# Mutating a minibinder against a bacterial amidohydrolase

The target is a bacterial amidohydrolase family protein.

Target sequence: SISNDVIKDITAPYKELIGIASVDPQTKGIAQTFEEIYRATQTLGLKGINVEPTFGRPAVSFDDKDFLHVYDLCQSLKIPLFIMTGPTTPNLEHTNPAAIGRIAREFPNLKIVVCHGCYPYVNEMIGVAFRDENVFVVPDMYIFQAGSKLFVEAANGFFKDQLLFGTSYPFRPMKQTIEDFLNLGFKDEILDNLFYKNAKRVLNL

Starting minibinder: KKKRELSIFLPAASVDGDATDEEIAAMAASGDPSVRKEFNVVMLLDIEDGDDEEDDEKIKFIEDILRRAV

All structures and binding changes here are computer predictions, not laboratory measurements.

Round 1. The first mutations are L6->V + N40->V. Binder L6, in strand 1, touches target I178 and F195, while N40, in strand 2, pairs backbones with target I20. The change is predicted to strengthen binding greatly and becomes the running best. V6 meets target F165 and F195, and V40 adds N50 and F82. Valine's preference for strands and nonpolar surroundings may help.

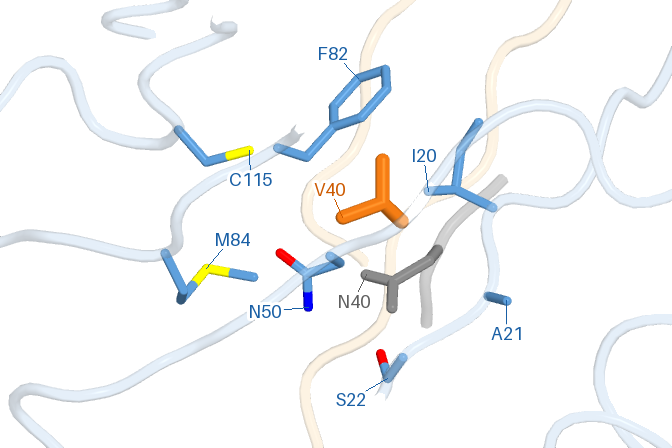
N40->V near target I20, N50 and F82, with the old side chain gray, the new one orange and target residues blue. Here and below, any dashes link polar atoms that lie close in one sampled model; some don't hold up in repeat predictions, and the text doesn't count them.

Round 2. In A12->W + M43->Q + R67->L, the alanine grazes target Y169, the methionine touches L17 and M174, and the arginine hydrogen-bonds to Y169. The trio is predicted to weaken binding and is dropped. W12 and L67 reach target P170, but the binder shifts and loses a backbone bond to Y169, possibly outweighing the gain.

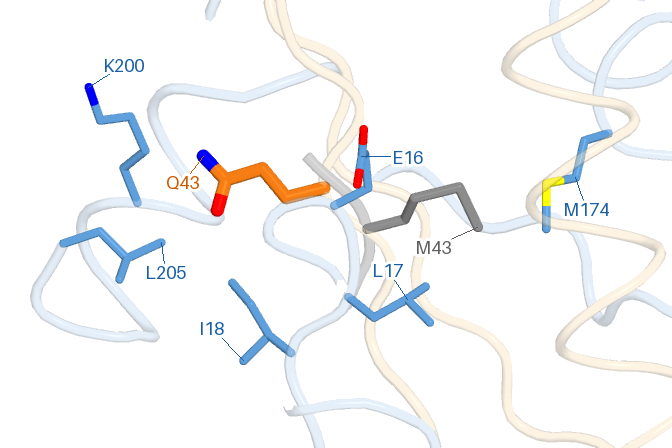
M43->Q beside target E16, L17, I18 and M174.

Round 3. E38->F + F61->Y + E63->L replaces glutamates that hydrogen-bond to target H116 and M174, and a phenylalanine resting on target Y14. Affinity is expected to fall sharply, so the running best stands. The variant cannot be placed reliably, leaving the cause unclear.

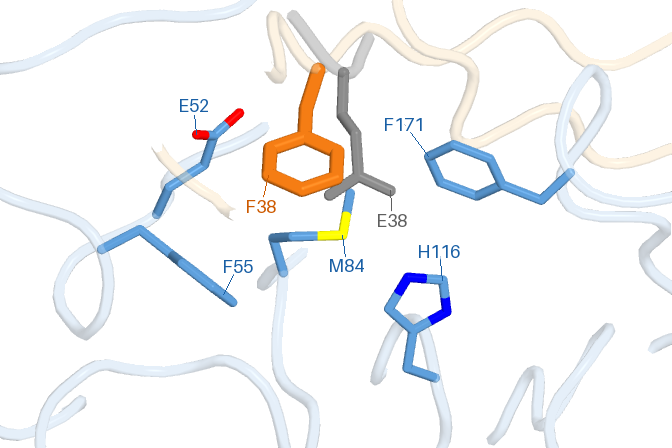
E38->F with target E52, M84 and H116.

Round 4. Next is E5->D + L44->F + F61->V. The old residues provide a salt bridge to target K200, a backbone bond to E16 and contact with Y14. The set is predicted to be very damaging and is discarded. No dependable pose emerges to explain why.

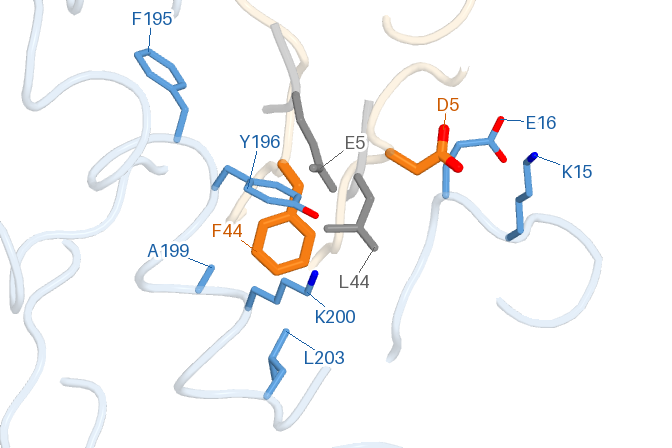
L44->F and E5->D with target E16, Y196 and K200.

Round 5. I24->M + R36->Y + I59->Q alters contact with target P170 and F171, a hydrogen bond to H116, and contact with M174 and K175. The variant is far inferior by the score and is not kept. Y36 trades its hydrogen bond for target F171, which M24 releases, perhaps a poor exchange.

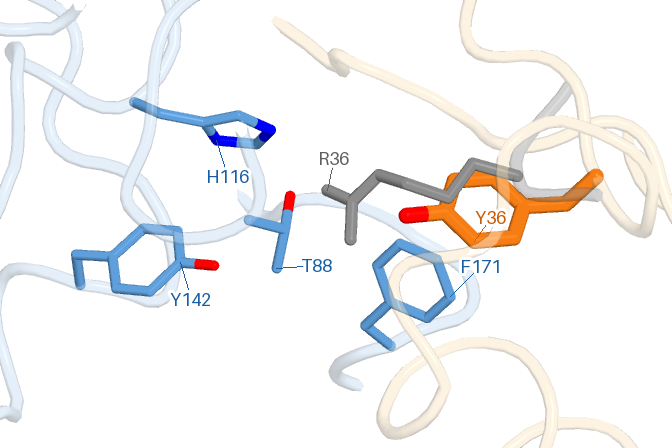
R36->Y near target H116 and F171.

Round 6. S7->F + L10->P + M43->G changes strand residues lying against target Y196, Y169 and L17, respectively. It is predicted to destabilize the complex severely and is rejected. The pose is uncertain, but proline lacks a backbone hydrogen-bond donor and glycine is flexible, so strand pairing may suffer.

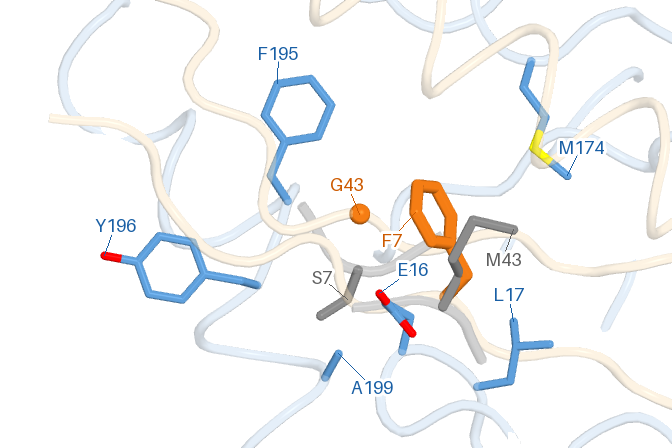
S7->F and M43->G laid onto the earlier pose, near target Y196 and L17.

Round 7. D32->E + D56->G replaces the salt-bridge partners of target R57 and K175. The pair is expected to reduce affinity and is set aside. Both bridges disappear, and either loss could be responsible.

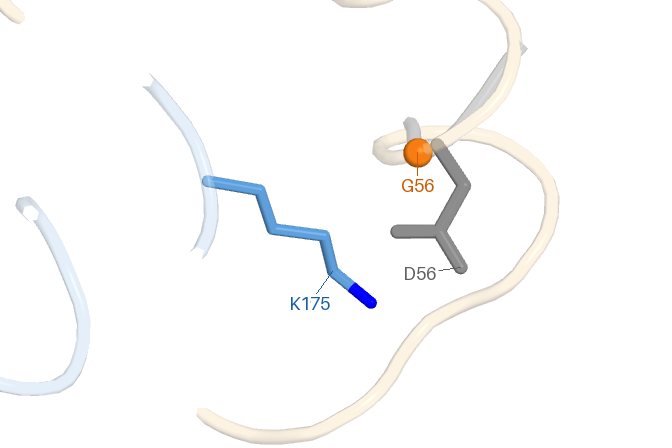
D56->G beside target K175.

Round 8. Before S7->F + A13->V + E38->W, the serine and alanine bond to the target backbone at F195 and Y169, and the glutamate contacts M84 and H116. The combination is predicted to be advantageous and becomes the running best. In a shifted pose, F7 spreads across target Y196, A199, K200, L203 and L205, V13 adds P170, and W38 moves to I2, I7 and I10. Burying more nonpolar surface probably helps.

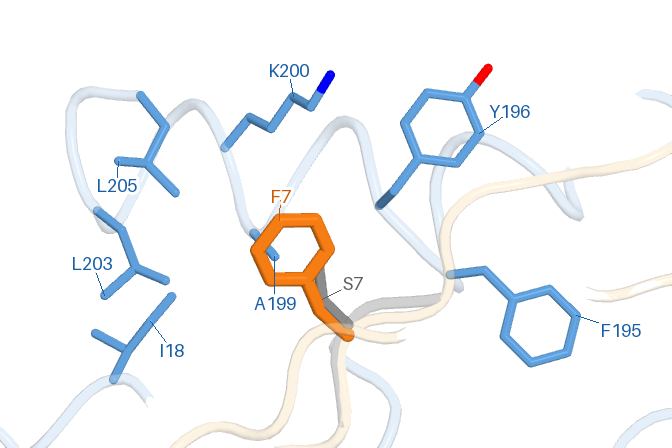
S7->F among target Y196, A199, L203 and L205.

Round 9. L10->V + G50->L changes a leucine lying along target T167, S168 and Y169 and a loop glycine brushing K175. Predicted binding weakens, and neither is adopted here. L50 reaches target I178 and E179, while V10 retains only Y169. These contacts do not settle the cause.

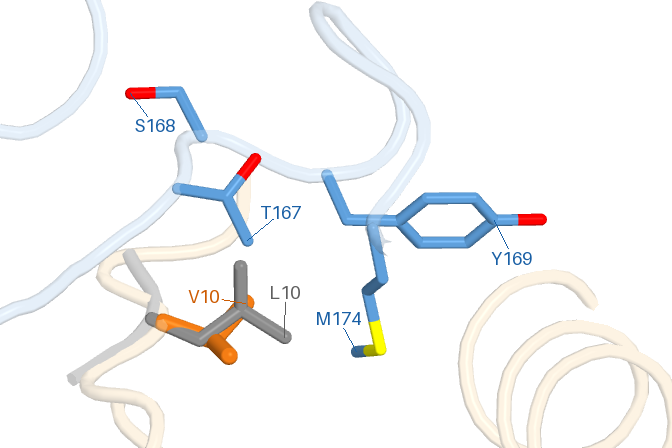
L10->V beside target T167, S168 and Y169.

Round 10. Of the residues replaced in E5->K + S30->A + D46->L, only E5 steadily engages the target, at Y196 and K200. The set is predicted to stabilize the complex and is carried forward. K5 keeps target Y196 but loses the K200 salt bridge, and L46 only skims I178, so the contacts leave the gain unexplained.

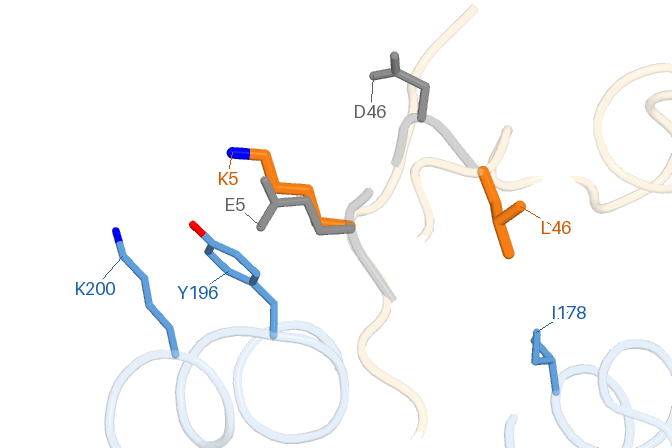
E5->K and D46->L with target I178, Y196 and K200.

Round 11. K5->M + V13->A + M43->G involves a contact with target Y196 and backbone bonds to Y169 and E16. A large predicted loss of affinity rules it out. All three positions change partners, with A13 now bonding to target S1, suggesting that the strands no longer sit as before.

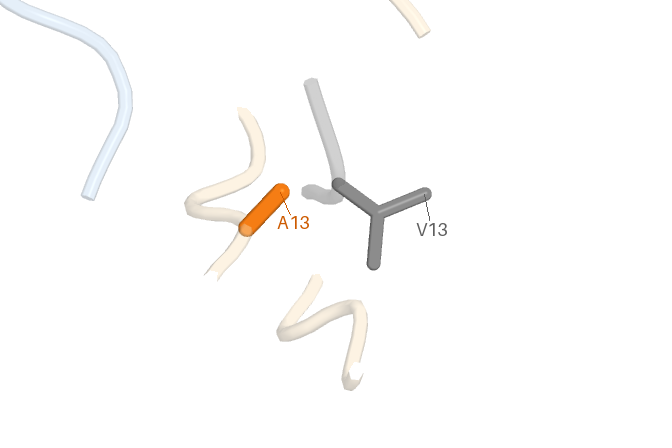
V13->A with the old binder laid onto the new pose and no target residue close enough to draw.

Round 12. In I8->K + R36->F + L46->S, the isoleucine nestles against target F165, G166 and M174, the arginine touches I2, and the leucine grazes I178. This is predicted to be highly damaging and is dropped. F36 and S46 have no steady partners, and K8 puts a charge among target F165, M174 and I178, which is probably costly.

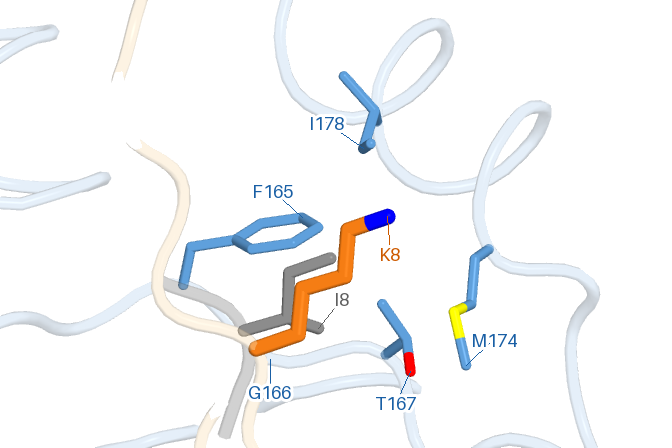
I8->K among target F165, M174 and I178.

Round 13. K5->M + R36->M + V70->I replaces one neighbor of target Y196 and two of I2. It is far inferior by the score, leaving the running best unchanged. M36 moves to target F55 and T88, and strand 1 loses contacts with G166, T167 and S168 in a pose shift that may explain the decline.

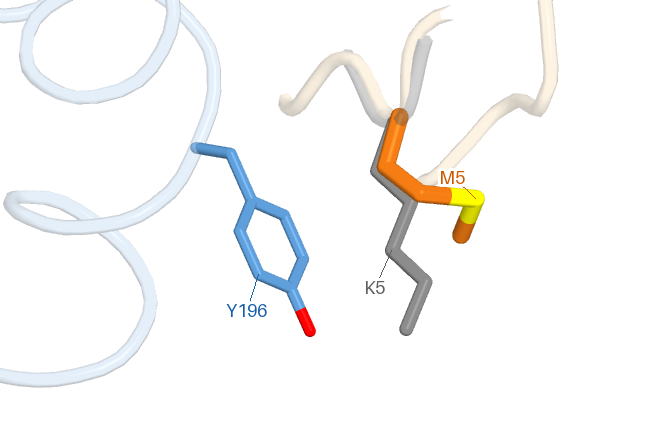
K5->M beside target Y196.

Round 14. F7->I + L10->V + P11->N alters residues facing the target's Y196 patch, its T167–Y169 loop, and M84 and H116. The changes are predicted to be tolerated, with no clear gain, and are not kept. I7 loses target L203 and L205, while N11 adds hydrogen bonds to D140 and T167, so the effects may cancel.

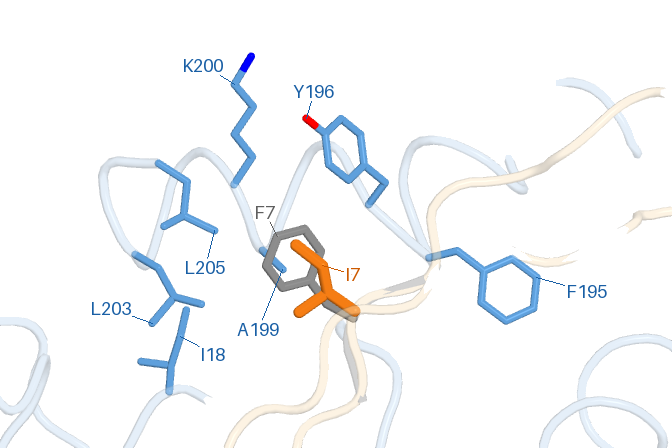
F7->I near target Y196, L203 and L205.

Round 15. F7->Q + L10->Q + D56->Y revisits that patch and loop, along with the salt bridge to target K175. It is expected to reduce affinity greatly and is discarded. Q10 gains hydrogen bonds, but the bridge goes, Q7 covers less surface, and binder F9 and P11 lose backbone bonds to the loop. Any of these losses could matter.

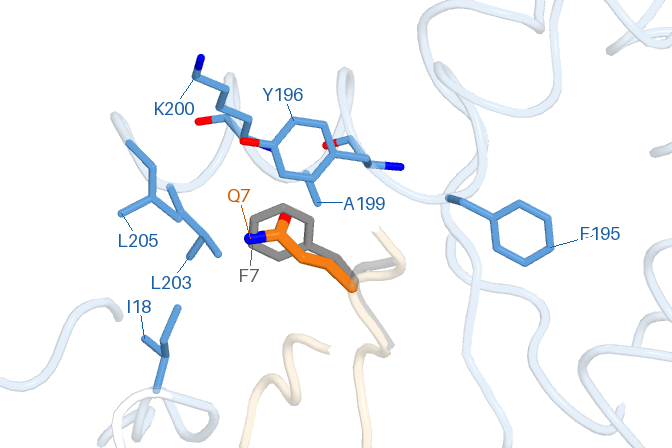
F7->Q near target Y196, A199 and L203.

Round 16. Before L10->V + M43->K + G50->L, the leucine lines target T167–Y169, the methionine pairs backbones with E16, and the glycine brushes K175. The trio is predicted to strengthen binding and becomes the running best. V10 holds target T167 and Y169, K43 keeps the E16 bond, and L50 touches I178 and E179 while its backbone bonds to K175. Lysine may suit the acidic E16, but the background has also changed since round 9, so it cannot take sole credit.

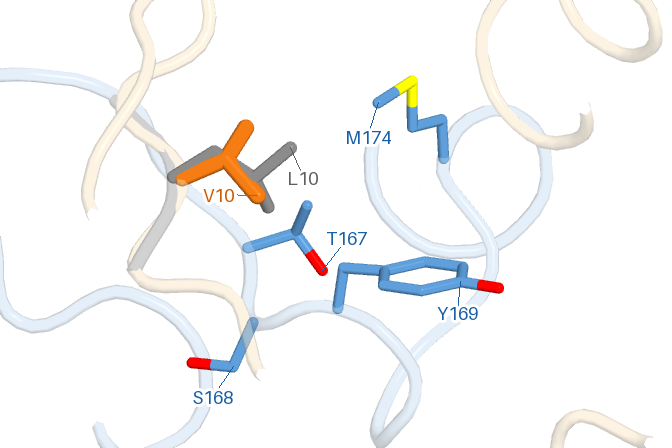
L10->V with target T167, Y169 and M174.

Round 17. In F7->Y + I62->L + V70->R, the phenylalanine covers the target's Y196 patch, the isoleucine touches E16, L17 and M174, and the valine makes only glancing contact. Predicted binding is about level, so the running best stays. Y7 keeps the same partners, L62 loses target M174, and R70 remains peripheral, suggesting little disturbance.

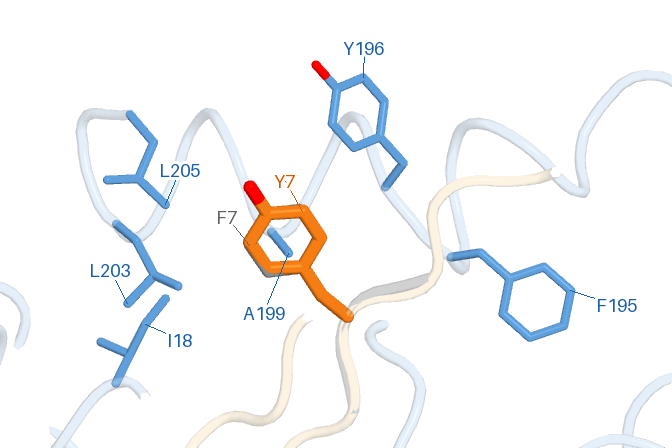
F7->Y among target I18, Y196, L203 and L205.

Round 18. K5->L + D21->M replaces a lysine against target Y196 and an aspartate that hydrogen-bonds to Y169 and touches P170. The pair is predicted to destabilize the complex greatly and is rejected. The pose changes, leaving L5 barely reaching target E16 and M21 without a steady partner. The lost hydrogen bond may contribute.

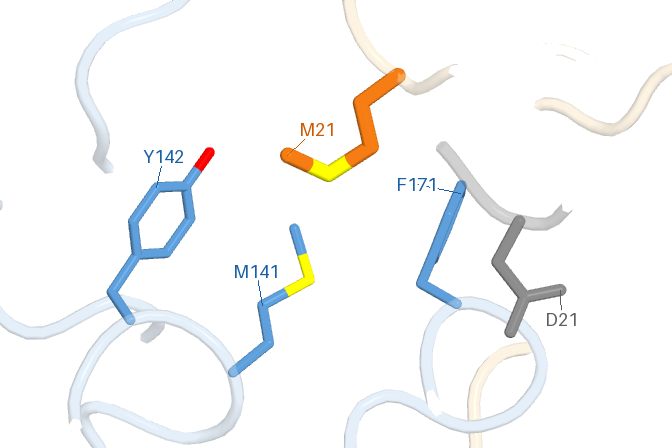
D21->M with the old binder laid onto the new pose, near target M141, Y142 and F171.

The overall best design comes from round 16 and is predicted to bind far more strongly than the start, with a confidently modelled interface. It carries E5->K + L6->V + S7->F + L10->V + A13->V + S30->A + E38->W + N40->V + M43->K + D46->L + G50->L.

Final sequence: KKKRKVFIFVPAVSVDGDATDEEIAAMAAAGDPSVRKWFVVVKLLLIEDLDDEEDDEKIKFIEDILRRAV

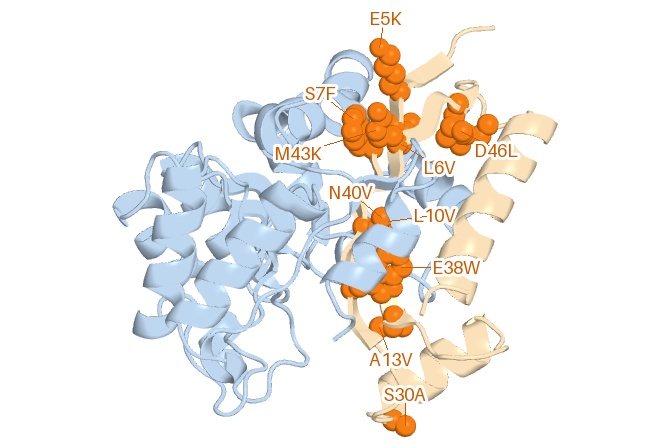
The final complex, with the target pale blue, the binder pale orange and side chains that differ from the start as orange spheres.

What does this target want? The predictions favor two binder strands that pair with its backbone and cover its nonpolar surface. Strand 1 bonds to target F195, F165, T167 and Y169. It favors an aromatic ring at binder position 7, hydrophobic residues at 8 and 9, and compact valines at 6 and 13, while valine at 10 depends on context.

Strand 2 bonds to target I20, I18 and E16 through binder F39, V41 and K43, a register one residue away from the start. The favored design has a bulky W38 against target I2, I7 and I10, F39 against F82 and M84, and V40 now against L17. Outside the strands, it keeps binder D21 by target Y169, L50 by I178 and D56 opposite K175.

The predictions argue against proline at binder position 10, glycine at 43, a charge at 8, glutamines at 7 and 10, and hydrophobic replacements for K5, D21 or R36. Both variants that remove D56 also fare worse. Because every round combines mutations, these preferences are inferences rather than isolated effects.